# Fitting a minibinder to a charged, helical face of an amidase

How does a small protein grip a surface that is already comfortable in water? The site considered here, on a nicotinamidase-related amidase from Micrococcaceae, is mostly helical, with a few nonpolar side chains among many charged and polar ones. Covering a polar group strips away its water, and a binder has to offer something in return.

Target sequence: MADQQQPTPTDHQQPVSGSGAHPDKGTGIAVVFIDLQKGFFEDPALQDNRELMVLESNRLAAMARAGGHEIVVVSTVHDRRRSTWTLKMLEDDQGFNFAGTEQASLLDGLELDAAVHVEKTRDSAFHGTSLAQRLRTMGVQRLVLAGVTAESCVSATGRDAFSHDFDVVYAREAIASSDSERGWRVVDESCESYRQTVLDRPDLERLLGTGQD

Starting minibinder, 70 residues: MRNANGEPMPQQELNLYMMGKVMVHYVKKHEPDEAEARALFRKLHDRMFGPGDNDEAWQAFLPEYRRARQ

Predicted structure:
Amino acid sequence: MADQQQPTPTDHQQPVSGSGAHPDKGTGIAVVFIDLQKGFFEDPALQDNRELMVLESNRLAAMARAGGHEIVVVSTVHDRRRSTWTLKMLEDDQGFNFAGTEQASLLDGLELDAAVHVEKTRDSAFHGTSLAQRLRTMGVQRLVLAGVTAESCVSATGRDAFSHDFDVVYAREAIASSDSERGWRVVDESCESYRQTVLDRPDLERLLGTGQD
Amino acid sequence: MRNANGEPMPQQELNLYMMGKVMVHYVKKHEPDEAEARALFRKLHDRMFGPGDNDEAWQAFLPEYRRARQ
């Protein structure tokens, strides 16, 4: 039943460019960078990957810009007054990434040029945020996920994205983990369960190209 | 990203340019000695171009390292 074009579509099926209703919905793809913040990279398990993550994130963002795709930056930001704290943070009486602090700021050297910024307080970028609504308003149907960590915020976001009817791609070189083997096992299980994919750089270049190659 | 003639950079050239910017930023901020900078350069270069001998690329970058340390 897929791809039934009877009769063969002619050029008259072209979208109405420049209509007054929704003149520009974009490409349907958003690249979402998750938790590229100094506070997370205080973890020794992530520190060795800091410069690699900056490099790979900037490369992915450049691909997204060249292809005209949306770029979203998601940051974990907590209220010093504890109103956003997780049960674990409350038990420990310890928070991090407080608004306005150096911990909460993005890694030095990032050049993401994102038009959309979302703050979150839980692993999933969808939980308690405006992300789903903003993605739908921008006409996004597919997410390319990047950032840290594969086993926590990235995978949690990918699983929630499935529940919000988004297609998900994980950008392998632009995702880091505190335990690489375990982290990628978590992502792989989500891919099997939800028909999501992990793409390497050549495949991402093909996905994000818009006719420039 | 475009070169001085306004043409899109070839992908390999763009990758080197982006890697160089990350290296220069790191050198200016952390002031690594040459051995430390060489190690990071190898790590980034291997990621961009695969494992292998990158001494020629390092030698080409070395003047930039020295300028960034001044």

All structures here are computer models, and every effect on binding is predicted from them rather than measured. Each variant makes one change to the incumbent, the best binder so far.

## 1. Lys43 to Arg

Changing Lys43 to Arg, in the binder's second helix, leaves predicted binding essentially unchanged. Arginine keeps the positive charge but spreads it over a broader, flatter group. Neither design is placed reliably on the target, so their contacts cannot be compared. The starting design remains the incumbent.

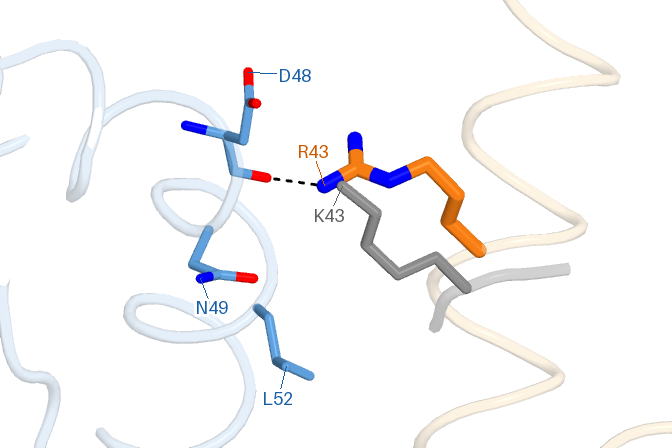
Binder Lys43 (gray) changed to Arg (orange), with target residues Asp48, Asn49 and Leu52 in blue. In every panel, a dashed line is a polar contact in that particular model; the text goes by what most predictions agree on, which may be fewer bonds.

## 2. Val22 to Glu

In the binder's first helix, Val22 to Glu is predicted to impair binding. A compact nonpolar side chain becomes a longer, negative one that is costly to bury. With no dependable docking geometry before or after, that cost is only a possible cause.

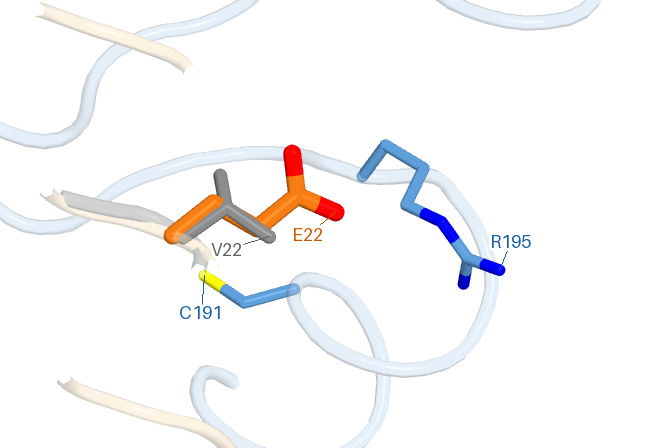
Val22 to Glu, with the old binder superimposed on the new pose, beside target Cys191 and Arg195.

## 3. Leu44 to Tyr

Leu44 to Tyr, in the binder's second helix, comes out behind in the prediction. Tyrosine needs room for a rigid ring and a partner for its hydroxyl. The modelled complexes are too uncertain to show whether either is lacking.

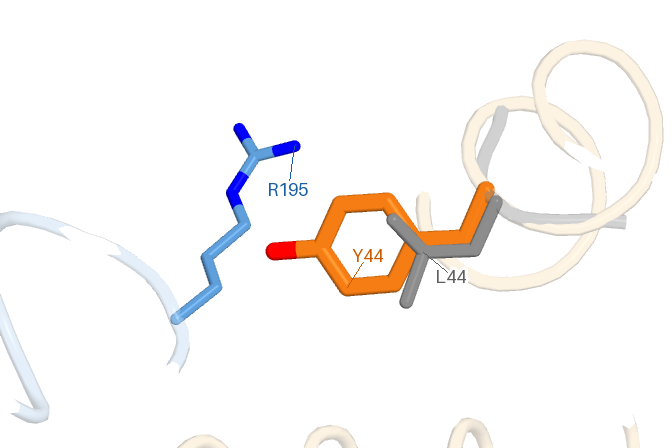
Leu44 to Tyr near target Arg195, with the old binder laid over the new pose.

## 4. Met48 to Arg

Predicted binding is reduced when binder Met48, one turn farther along that helix, changes to Arg. Both side chains are long and flexible, but arginine ends in a charge where methionine is nonpolar. No trustworthy contacts are available to explain the loss.

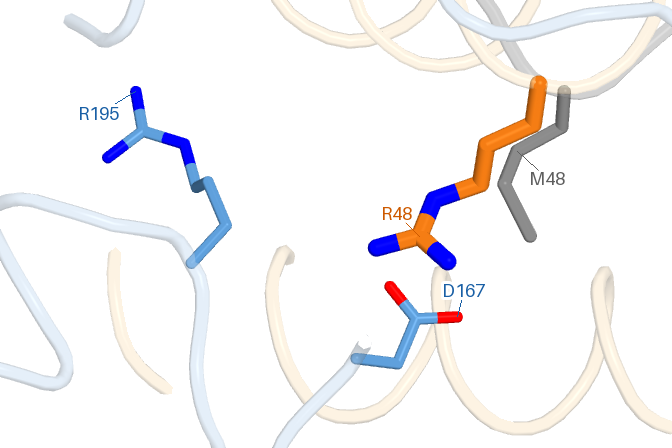
Met48 to Arg with target Asp167 and Arg195, the old binder aligned to the new pose.

## 5. His25 to Asn

His25 to Asn, in the binder's first helix, is predicted to be damaging. Asparagine can still form hydrogen bonds, but it is smaller and has no ring to pack with. The binder's position is uncertain in both models, which leaves the cause open.

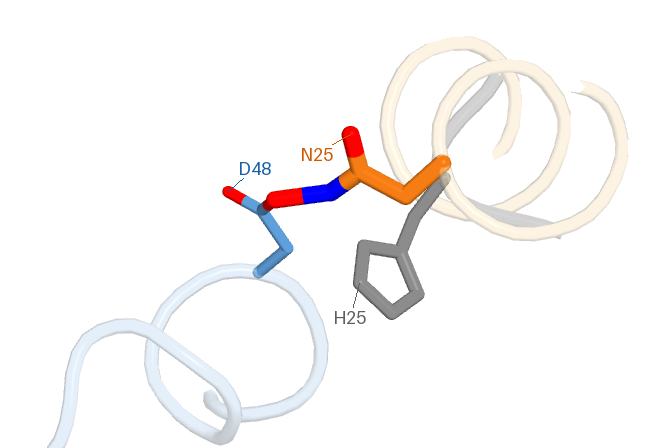
His25 to Asn near target Asp48, with the old binder overlaid on the new pose.

## 6. Lys43 to Val

Changing binder Lys43 to Val is predicted to impair binding. Unlike arginine, valine gives up both charge and reach, and its branch near the backbone suits a helix less well. Without a settled pose, these effects cannot be separated.

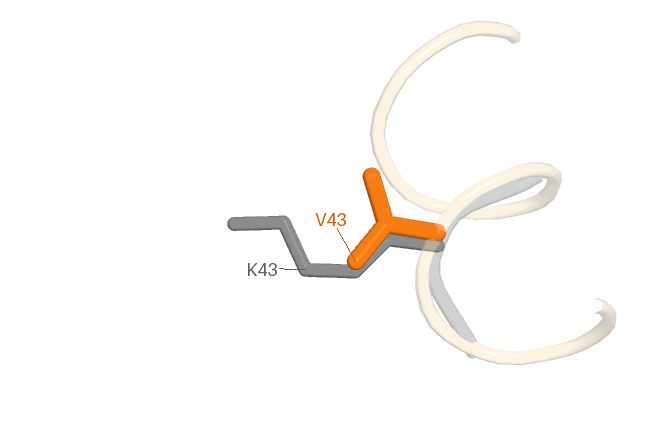
Lys43 to Val, with the old binder superimposed on the new pose and no target residue near enough to draw.

## 7. Arg47 to Lys

Arg47 to Lys, in the binder's second helix, comes out behind the incumbent in the prediction. The charge survives, but lysine is shorter and offers fewer hydrogen-bond donors. Neither model fixes the interface well enough to identify a lost interaction.

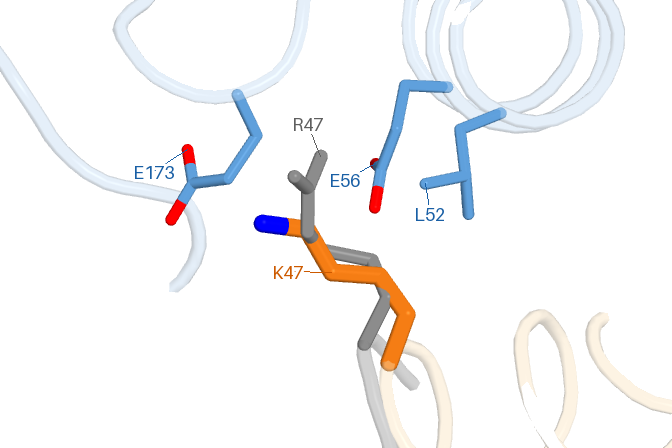
Arg47 to Lys, shown with target Leu52, Glu56 and Glu173.

## 8. Val22 to Leu

With binder Val22 changed to Leu, predicted binding is reduced. Leucine is nonpolar like valine, so charge cannot account for both this result and the one for glutamate. Size or shape may matter, although there is no reliable pose to confirm it.

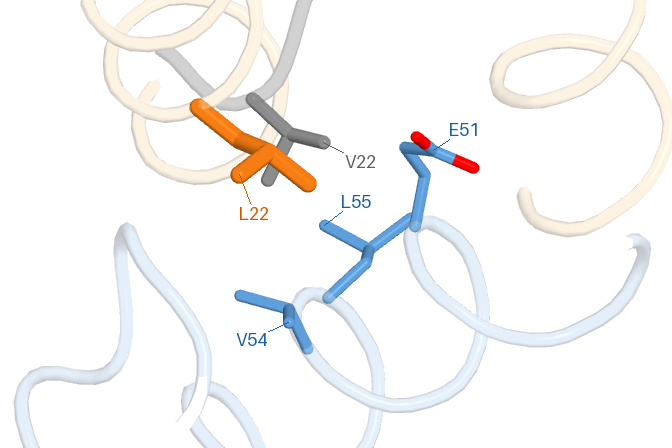
Val22 to Leu beside target Glu51, Val54 and Leu55.

## 9. Leu40 to Gln

Leu40 to Gln, in the binder's second helix, is predicted to be damaging. A polar amide replaces a hydrocarbon group of broadly similar size. This could affect the binder's own packing or its fit to the target, and the uncertain models cannot say which.

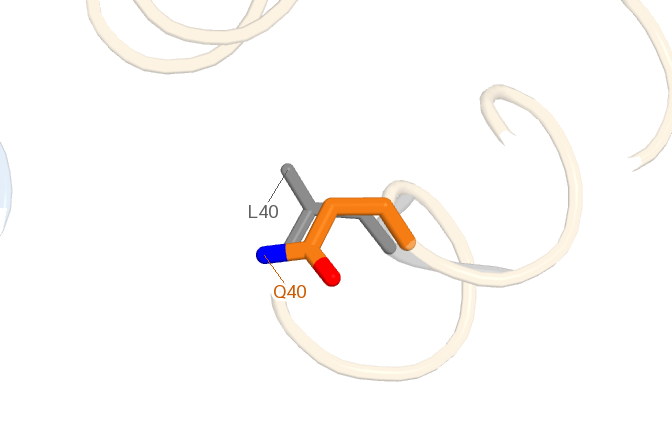
Leu40 to Gln, with the old binder aligned to the new pose and no target residue within drawing range.

## 10. Lys43 to Met

Predicted binding is reduced by changing binder Lys43 to Met. Methionine keeps a long, unbranched chain but drops the charge. Since arginine is tolerated and valine is not, positive charge seems useful here, an inference drawn from the pattern rather than from dependable contacts.

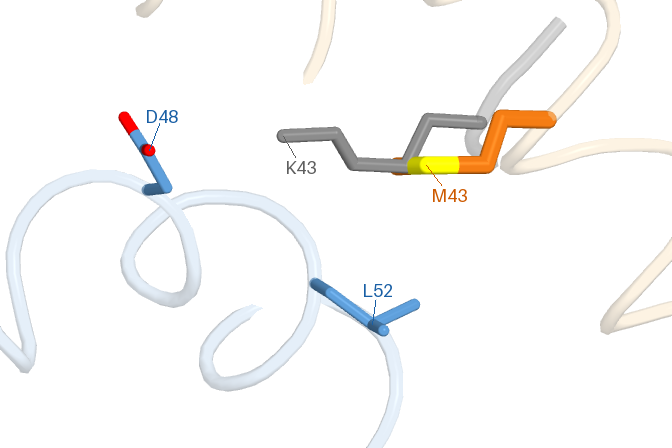
Lys43 to Met, with target Asp48 and Leu52.

## 11. Leu40 to Tyr

Binder Leu40 to Tyr comes out behind in the prediction. Both an amide and an aromatic ring fare worse than leucine, suggesting a preference for an aliphatic side chain, though the docking is again unresolved. The starting design is still the incumbent.

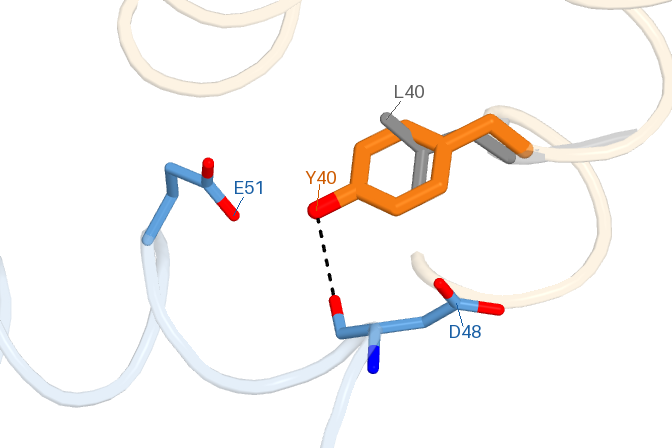
Leu40 to Tyr near target Asp48 and Glu51, with the old binder laid over the new pose.

## 12. Gln11 to Ser

Gln11 to Ser, near the beginning of the binder's first helix, is predicted to improve binding greatly. The binder now takes up a definite position on the target, yet Ser11 itself makes no consistent contact with it, so direct contacts do not explain the gain.

Serine often stabilizes the start of a helix, and its small size may also allow a closer approach than glutamine does. Both ideas are conjecture. This variant becomes the incumbent, and Ser11 is carried forward.

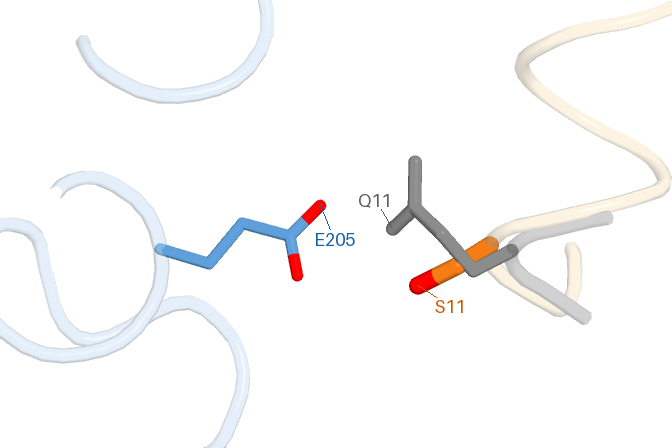
Gln11 to Ser, shown with target Glu205.

## 13. Val22 to Met

Changing binder Val22 to Met comes out far behind in the prediction. In the incumbent, valine rests against target Glu51 and Leu55. With methionine, the binder no longer has a reliable placement at all.

Glutamate, leucine and methionine differ in polarity, but all reach farther than valine and lack its branch next to the backbone. Their losses together suggest a tight spot that suits a short side chain. Val22 stays.

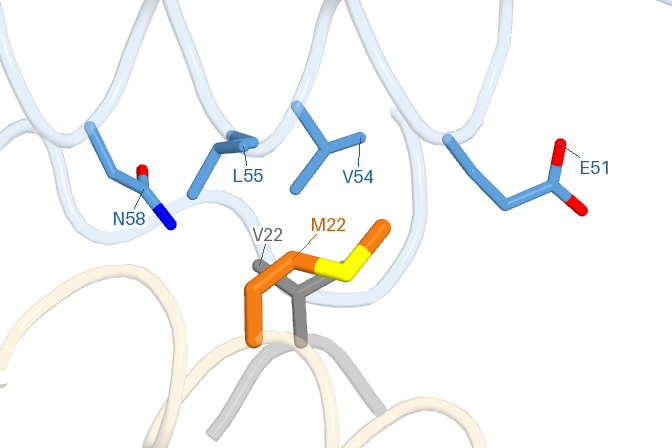
Val22 to Met among target Glu51, Val54, Leu55 and Asn58.

## 14. His25 to Asn

His25 to Asn, now made in the binder carrying Ser11, is predicted to be tolerated, with about the same standing as the incumbent. Histidine lies against Asp108 and Gly109 in a target loop, whereas the shorter asparagine only grazes Gly109. Elsewhere, binder Met48 loses its contact with target Arg201.

These losses apparently cost little. The same change is unfavorable in the starting design, so its predicted effect depends on the surrounding sequence. The incumbent keeps His25.

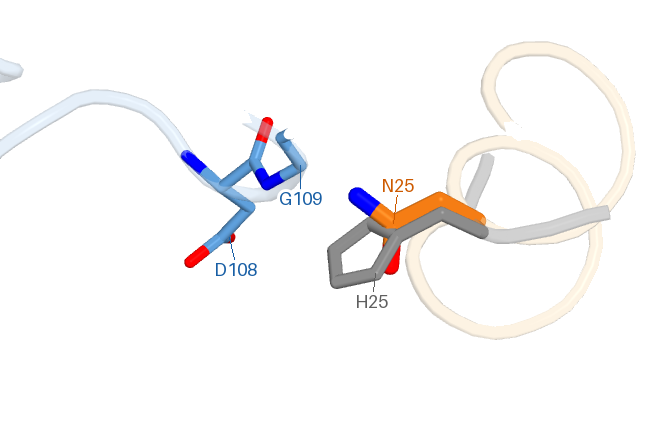
His25 to Asn beside target Asp108 and Gly109.

## 15. Lys21 to Arg

Lys21 to Arg, in the binder's first helix, is predicted to be advantageous. Lysine forms a salt bridge with Glu111 in a target loop, and arginine keeps the same partner.

The gain may lie in geometry, since arginine reaches farther and its flat guanidinium group can engage both oxygens of a carboxylate. The contacts alone do not establish this. Arg21 joins Ser11 in the new incumbent.

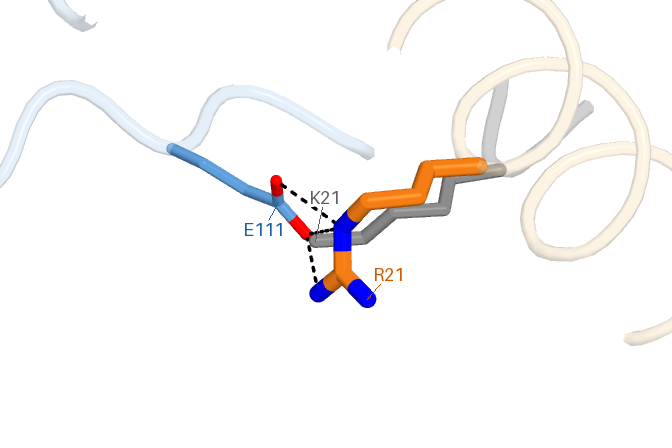
Lys21 to Arg, with target Glu111.

## 16. Met19 to Ile

Predicted binding is improved when Met19, also in the binder's first helix, changes to Ile. Both side chains press against Leu55 on a target helix, so the contact is nonpolar before and after.

Isoleucine is more compact and has fewer rotatable bonds. It may fit that leucine more snugly or lose less freedom on binding, though the unchanged partner settles neither point. The incumbent now carries Ser11, Ile19 and Arg21.

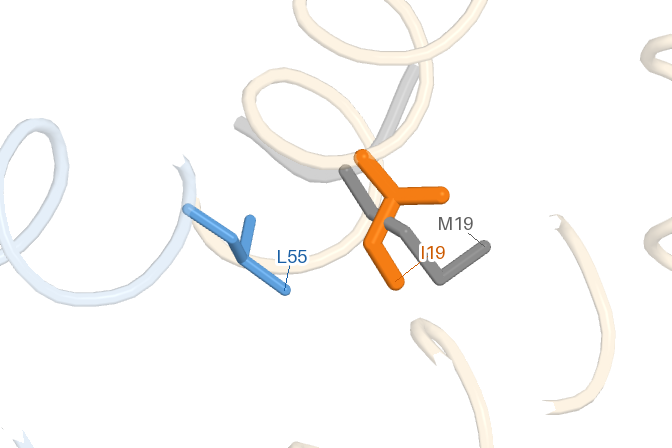
Met19 to Ile next to target Leu55.

## 17. His25 to Leu

Changing binder His25 to Leu is predicted to impair binding. Histidine sits against target Gly109 in this incumbent, and so does leucine, leaving no obvious lost contact.

Glycine presents mostly backbone, and this one lies in an acidic loop. Such a surface may suit a polar ring better than a hydrocarbon, while the smaller polar asparagine is an adequate substitute in only one of two backgrounds. His25 is retained.

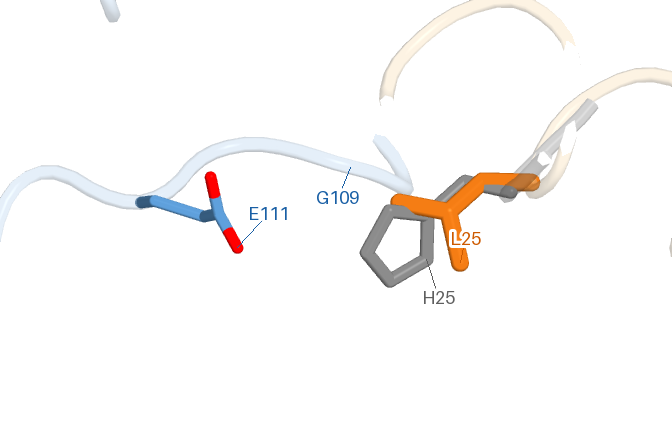
His25 to Leu, shown with target Gly109 and Glu111.

## The best design

The best design overall is variant 16, which combines Gln11 to Ser, Met19 to Ile and Lys21 to Arg. It comes out far ahead of the start in the prediction, and its interface is modelled with confidence.

Final sequence: MRNANGEPMPSQELNLYMIGRVMVHYVKKHEPDEAEARALFRKLHDRMFGPGDNDEAWQAFLPEYRRARQ

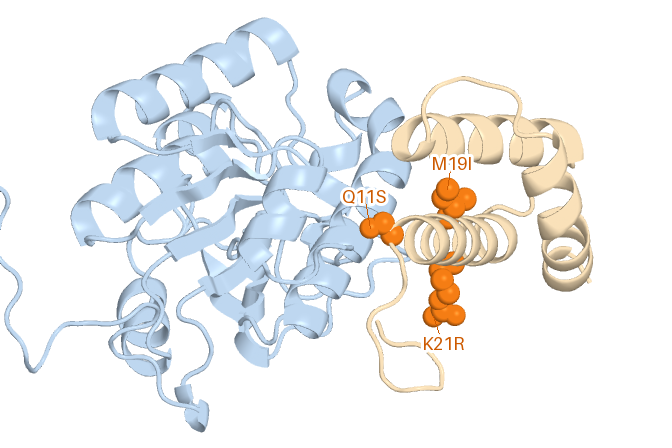
The whole final complex, with the target in pale blue, the binder in pale orange and the side chains that differ from the start as orange spheres.

## What this target wants from a binder

The predictions favor a nonpolar center built around target Leu55, which binder Ile19, Val22, Leu44 and Met48 all touch. Val22 also meets target Val54, and Leu44 reaches target Glu51 and Leu52. Around them, binder Tyr26 and Leu40 lie against target Glu51, Met18 against target Asn58, and Leu14 against target Arg59.

At the rim, the predictions favor positive side chains facing an acidic surface. Binder Arg21, Lys29 and Arg47 form salt bridges with target Glu111, Asp108 and Glu56 respectively, although Lys29 also sits near the like charge of target Lys38. Arginine is preferred to lysine at binder positions 21 and 47. Either serves at position 43, where lysine hydrogen-bonds to the backbone of target Asp48.

Neutral polar groups complete the modelled interface. Serine is strongly favored over glutamine at binder position 11, and in the final model it hydrogen-bonds to target Glu205. Binder Asn15 hydrogen-bonds to target Arg59, and His25 covers target Gly109.

The predictions advise against longer side chains at binder position 22, loss of charge at 43, leucine at 25, and polar or charged replacements at 40, 44 and 48. Much of that evidence comes from uncertain poses, so the reasons remain tentative. Overall, they favor closely fitting nonpolar side chains over target Leu55, with positive charges and hydrogen-bonding groups around the edge.